Researcher: This site on the DUF1876 domain-containing protein from Nonomuraea turkmeniaca combines a strand edge, which needs hydrogen-bond partners, with a greasy helical surface bordered by charges. How can an 82-residue minibinder satisfy both?

The target is: MADKQWSIQIDIAETGDLATAYVTLTSPADVRLTGCGEAHRNPADPPAPRIGEELAVGRALIDLTGKLLGVATNDVRENVRSAH

The starting binder is: MKISIKVPKKLKDLIETALENLKKEFPKNIKVKISVKEADDGENVIFEIDVDDDDDDDDDKDLIFIFLFLLKEAVKILNKLS

Structure prediction before any mutation:
């Protein structure tokens, strides 16, 4: 069976009105990238479960995507690593 | 390429909708299979995504495409909440 498997883990921690999300991408070579995002629940908002958590996850995904795209962009142009 | 996404159960519908929309965006010559199951911990669900294209060199591009699509869905959520 082919072993090219990527794993994504999403974890959410809440403390009071603060939701923090961590999105961890694990490559097949066990290299890990983590994005982090935060969101505060506004007490004046209507009672809608998970709004703060969904915001935090979205922000964590944006953070991780930026890191991943940075790696891909550098790989195309920054193959200069062989050039010391 | 196989991708495993483990998320809290509360996010199941969000991720499932995003992945179904993603599947529609792949060219028809790329086979995308998505399955979902509950994790053994009772708190998470696991999505398994199998992307079978005929060119193994495209795995990085397929991963980038998936992340960009997930970002697009996350931006839609941010816009709803602002």

Modeller: Every structure and outcome here is computed, and none is measured in an assay. Initially, the binder's first strand pairs with the target's, from Lys4 to Ile10, while its second helix lies across the target's helical surface.

Researcher: Is a variant with methionine 1 to glycine, leucine 11 to phenylalanine and leucine 71 to phenylalanine predicted to bind better?

Modeller: No, predicted worse. These strand, loop and helix residues originally contact target Trp6, Ile12 and Ile62, respectively. The variant has no reliable pose, so the cause is unclear.

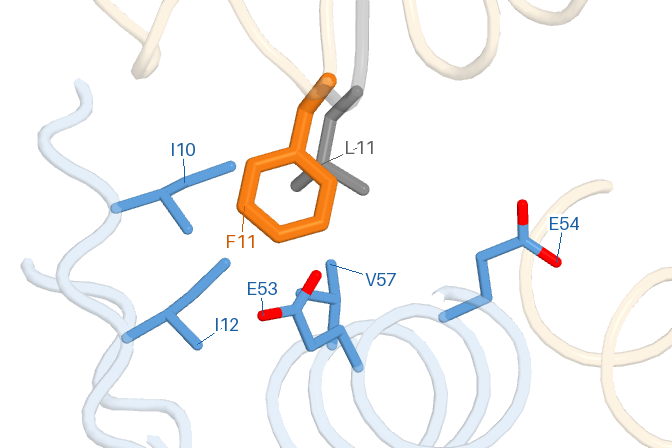
Leucine 11 to phenylalanine near target Ile12, with the old side chain gray, the new orange and target residues blue. Each close-up shows one of several predicted models, with close polar atoms joined by dashes; the text goes by what most predictions agree on, which may be fewer bonds.

Researcher: Do serine 4 to arginine and valine 7 to tryptophan improve binding?

Modeller: No, predicted binding stays about the same. Arg4 keeps the backbone bonds to target Trp6 and Ile8. Trp7 reaches target Val57 as well as Ile10, but losses elsewhere may offset that.

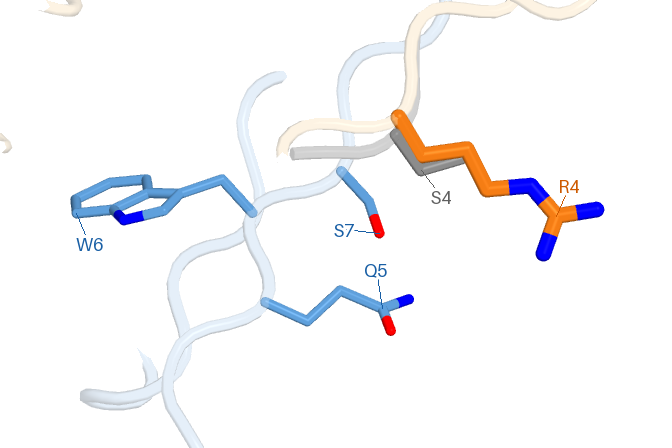
Serine 4 to arginine beside target Gln5, Trp6 and Ser7.

Researcher: What would you anticipate from serine 4 to leucine and proline 8 to alanine?

Modeller: A predicted decline, with no trustworthy pose. Binder Pro8 normally rests on target Ile10, and losing its rigid ring might loosen the strand's end.

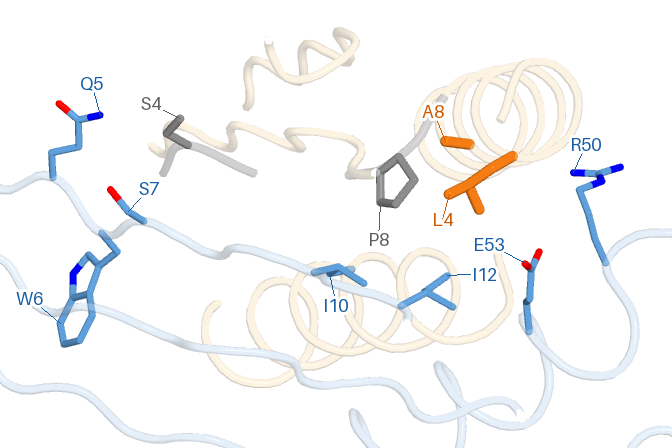
Serine 4 to leucine and proline 8 to alanine near target Trp6 and Ile10.

Researcher: Would lysine 6 to arginine with aspartate 59 to glutamate outcompete the baseline?

Modeller: Plausibly not; they look evenly matched in the model. Arg6 preserves the strand pairing. Glu59 touches target Lys4 without the old salt bridge, suggesting that bridge matters little.

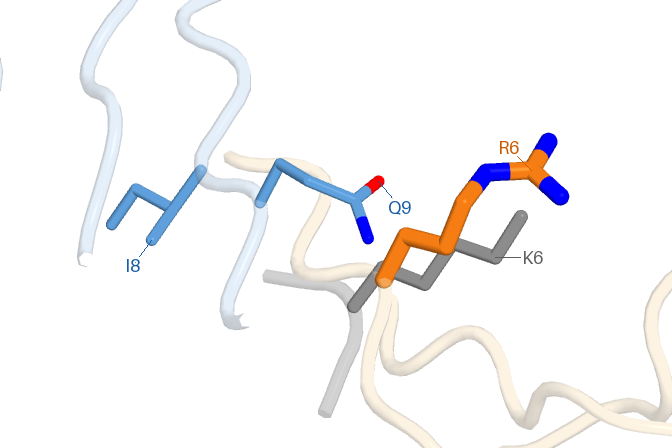
Lysine 6 to arginine beside target Ile8 and Gln9.

Researcher: Are isoleucine 3 to phenylalanine, proline 8 to methionine, isoleucine 64 to glutamine and phenylalanine 67 to valine better together?

Modeller: No, predicted worse, and the pose is uncertain. Binder Phe67 normally meets target Ile8, Leu25, Leu64 and Leu68. Valine may be too short for that hydrophobic patch, but any of the replacements could contribute.

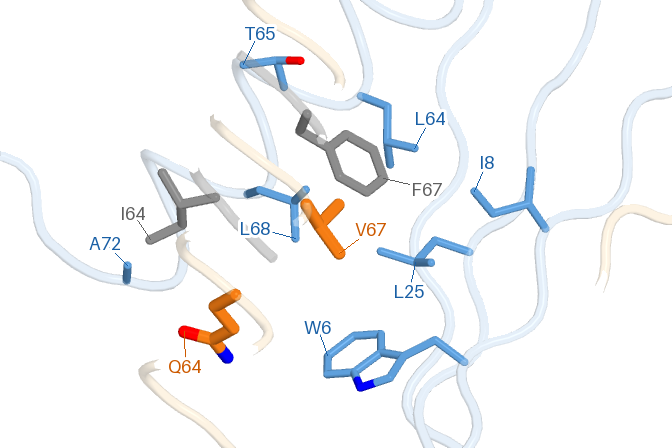
Phenylalanine 67 to valine and isoleucine 64 to glutamine near target Ile8, Leu25 and Leu68.

Researcher: Do asparagine 29 to histidine and valine 75 to threonine help?

Modeller: Yes, predicted binding goes up, and this becomes the baseline. Loop position 29 stays off the interface, Thr75 on the second helix only grazes target Gly58 and Leu61, and the salt bridge to target Lys4 disappears. The contacts don't explain the gain.

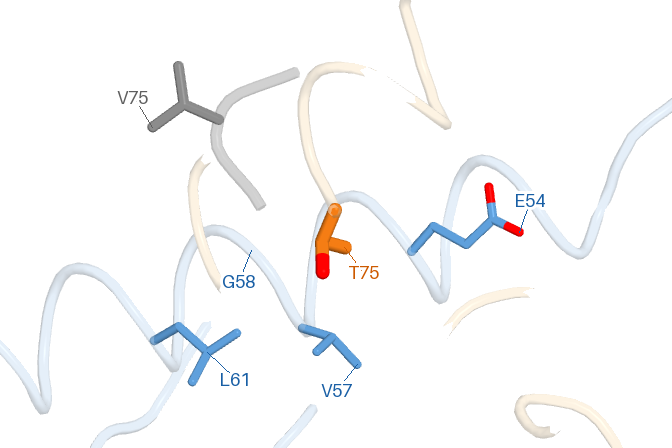
Valine 75 to threonine near target Gly58 and Leu61.

Researcher: What do you expect from serine 4 to lysine and isoleucine 64 to valine?

Modeller: A decline in predicted binding. Lys4 keeps the strand pairing and adds contact with target Gln5. The shorter Val64 leaves target Trp6, which may be the cost.

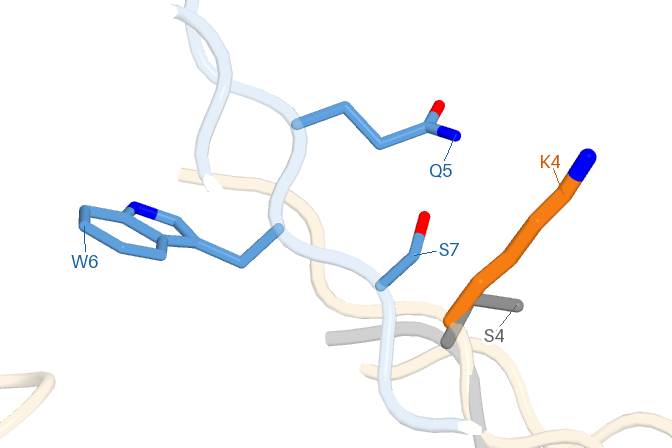
Serine 4 to lysine beside target Gln5, Trp6 and Ser7.

Researcher: Would lysine 10 to histidine, phenylalanine 67 to methionine and leucine 71 to histidine beat the baseline?

Modeller: Yes, the model suggests so, and all three carry forward. In the loop, His10 trades a salt bridge with target Glu53 for a hydrogen bond, and adds a backbone bond to target Arg50. Flexible Met67 settles against target Leu68, where Phe67 had only been brushing Ile8, and His71 skims target Thr65. The pose shifts too, so credit is hard to assign.

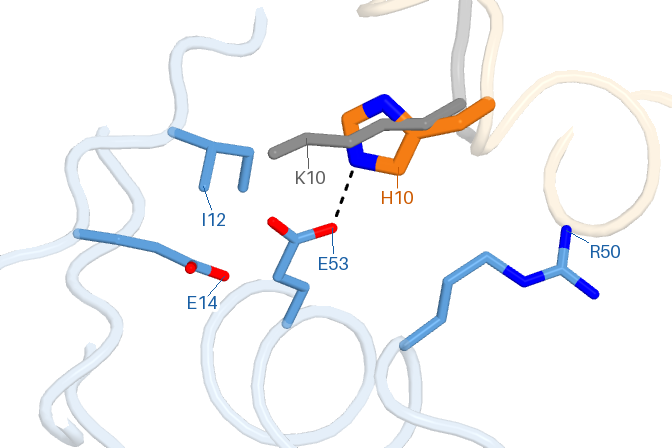
Lysine 10 to histidine near target Arg50 and Glu53.

Researcher: Are lysine 2 to isoleucine, isoleucine 3 to valine and lysine 6 to asparagine an improvement?

Modeller: No, predicted comparable. Ile2 gains contact with target Gln5, Val3 with Ile8, and Asn6 hydrogen-bonds to Gln9. The backbone pairing is unchanged and may matter more than these additions.

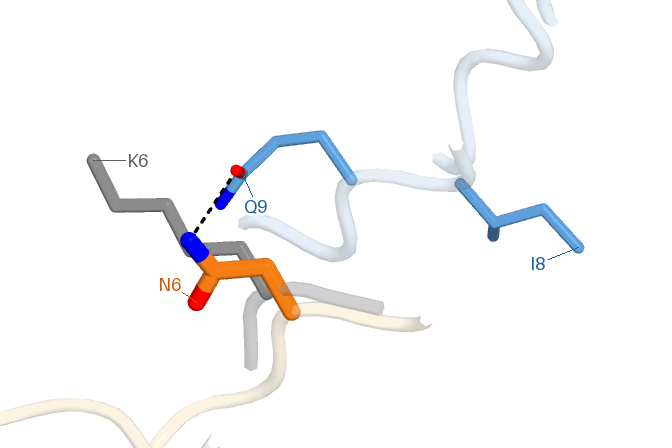
Lysine 6 to asparagine beside target Ile8 and Gln9.

Researcher: Do valine 36 to serine and leucine 63 to isoleucine strengthen binding?

Modeller: No, it is predicted to stay about level. Position 36, on the second strand, is away from the interface. Ile63 keeps target Trp6 and adds Leu25, to no evident benefit.

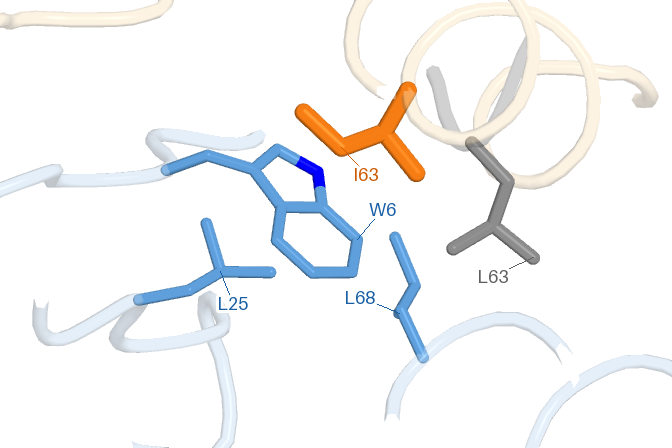
Leucine 63 to isoleucine near target Trp6, Leu25 and Leu68.

Researcher: And if leucine 63 to isoleucine comes with leucine 78 to valine?

Modeller: A predicted improvement, and the new baseline. Ile63 stays on target Trp6. Val78 retains target Leu55 and Arg59 and adds Gly58. Glycine has no side chain, so a compact partner may let the helices sit closer. The previous round hints that Val78 is responsible, without isolating it.

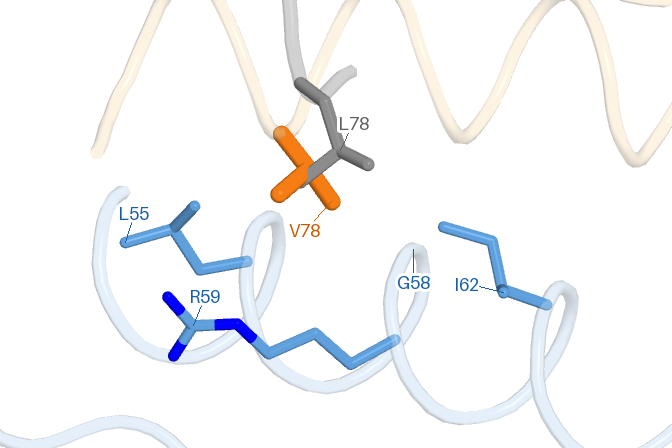
Leucine 78 to valine against target Leu55, Gly58 and Arg59.

Researcher: Would methionine 1 to tryptophan, proline 8 to valine and valine 78 to tryptophan outcompete that?

Modeller: No, that variant is predicted to lose by a wide margin. Trp1 gives up target Trp6, Val8 scarcely reaches Ile10, and Trp78 keeps only Leu55. Binder Met67 also loses target Thr65 and Leu68. Bulk at 78 may pry the helices apart.

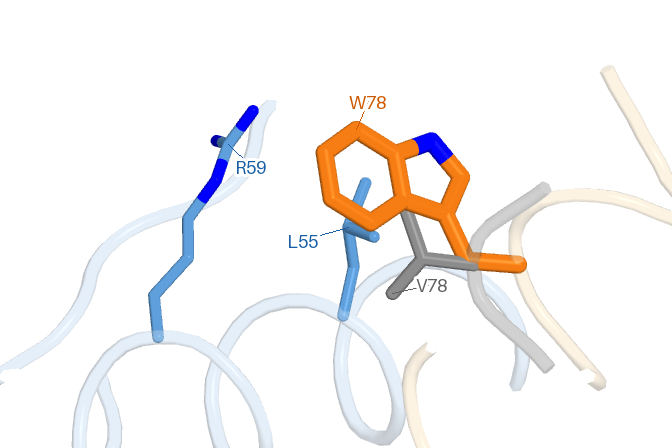
Valine 78 to tryptophan near target Leu55 and Arg59.

Researcher: Is a variant with lysine 2 to alanine and lysine 6 to alanine better?

Modeller: No, predicted comparable. Both alanines keep the backbone bonds to target Lys4, Trp6, Ile8 and Ile10, so the lysine side chains appear dispensable.

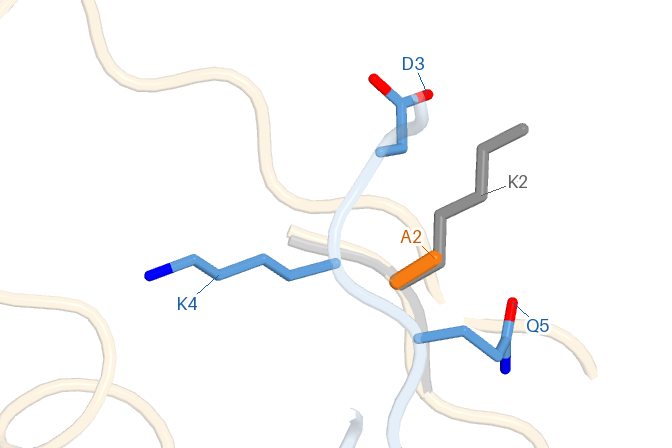
Lysine 2 to alanine beside target Asp3, Lys4 and Gln5.

Researcher: Do histidine 10 to lysine, methionine 67 to phenylalanine and valine 78 to leucine raise affinity?

Modeller: No, predicted binding is worse. Phe67 touches more of the target, including Ile8 and Leu25. However, Lys10 loses the bond to target Arg50 while regaining the Glu53 salt bridge, and Leu78 loses target Gly58. Those losses may outweigh the broader contact.

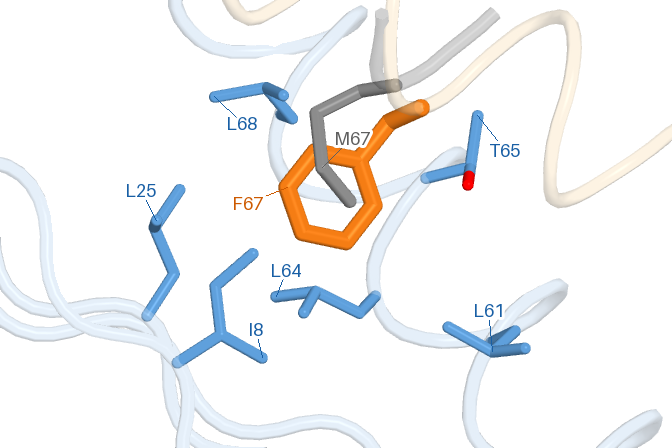
Methionine 67 to phenylalanine among target Ile8, Leu25, Leu64 and Leu68.

Researcher: What would follow from serine 4 to valine, histidine 10 to serine, aspartate 60 to glutamate and serine 82 to asparagine?

Modeller: A predicted decline. Val4 gains target Gln5 and terminal Asn82 hydrogen-bonds to Arg59, while Glu60 loses a faint contact with Trp6. Ser10 still bonds to target Glu53, but loses the ring's packing and the Arg50 bond, a plausible cause.

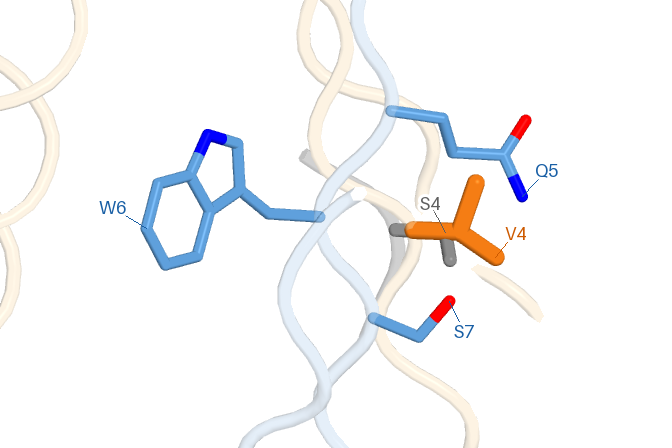
Serine 4 to valine beside target Gln5, Trp6 and Ser7.

Researcher: Would isoleucine 3 to valine, proline 8 to arginine, aspartate 59 to asparagine and isoleucine 63 to tyrosine beat the baseline?

Modeller: No, the prediction is far worse. Val3 and Tyr63 keep target Trp6, and Tyr63 adds Leu68. But Asn59 hardly meets target Lys4, and Arg8 abandons Ile10. Suspicion again falls on losing the proline.

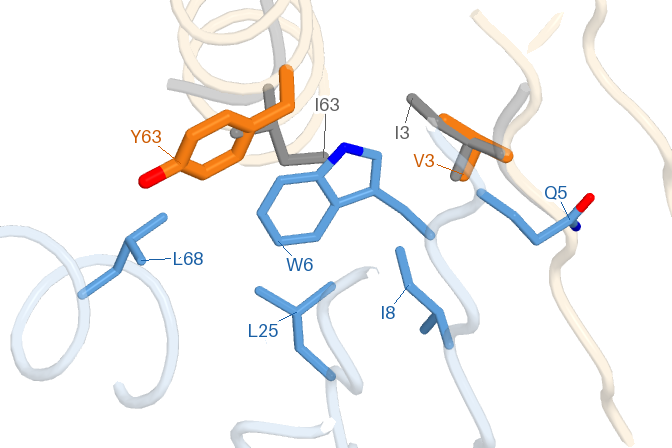
Isoleucine 63 to tyrosine and isoleucine 3 to valine near target Trp6, Ile8 and Leu68.

Researcher: Are isoleucine 3 to phenylalanine, serine 4 to valine, alanine 18 to methionine and leucine 68 to serine better together?

Modeller: Yes, predicted better, and all are kept. Phe3 extends from target Trp6 to Ile8, and strand-favoring Val4 adds Gln5 and Ser7. On the first helix, Met18 reaches target Leu61, where alanine made no lasting contact. Ser68 largely releases target Leu69, while binder His71 gains a hydrogen bond to Thr65. Wider hydrophobic coverage may explain the gain, though Phe3 and Val4 each appeared in a losing combination earlier.

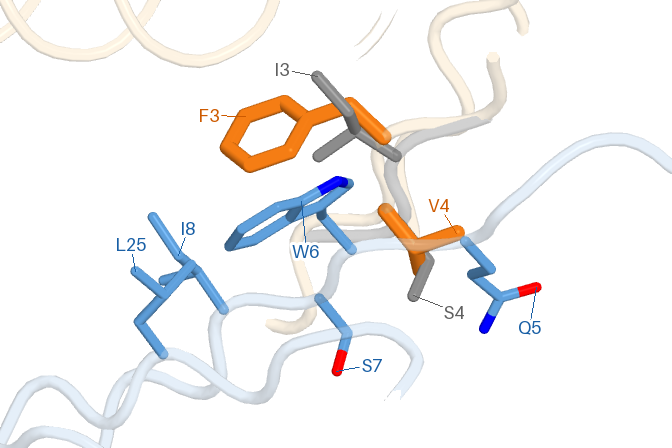
Serine 4 to valine and isoleucine 3 to phenylalanine along target Gln5, Trp6, Ser7 and Ile8.

Researcher: Which design comes out best?

Modeller: That last one, predicted to bind far better than the start, with a confidently modelled interface: MKFVIKVPKHLKDLIETMLENLKKEFPKHIKVKISVKEADDGENVIFEIDVDDDDDDDDDKDIIFIMSFLHKEATKIVNKLS

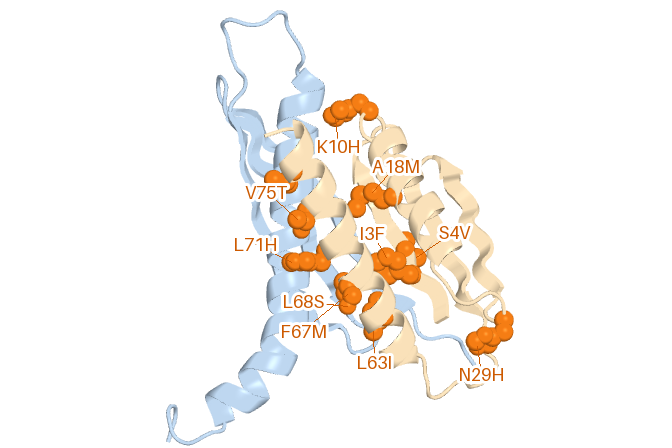
The final complex, with the target pale blue, the binder pale orange and side chains that differ from the start as orange spheres.

Researcher: So what does this target want?

Modeller: The predictions favor backbone pairing through binder positions 2, 4 and 6, with considerable side-chain freedom at 2 and 6. They favor hydrophobic residues at 1, 3, 5, 7 and 63 over target Trp6, Ile8 and Ile10, proline at 8, and histidine at 10 facing target Arg50 and Glu53. Against the target's helical surface, they favor methionines at 18 and 67, a hydrogen-bonding histidine at 71, and compact residues at 74 and 78 beside target Gly58.

They discourage replacing binder Pro8 or His10, enlarging position 78, and trading packing for salt bridges. Because replacements always come in groups, each single-position preference remains an inference.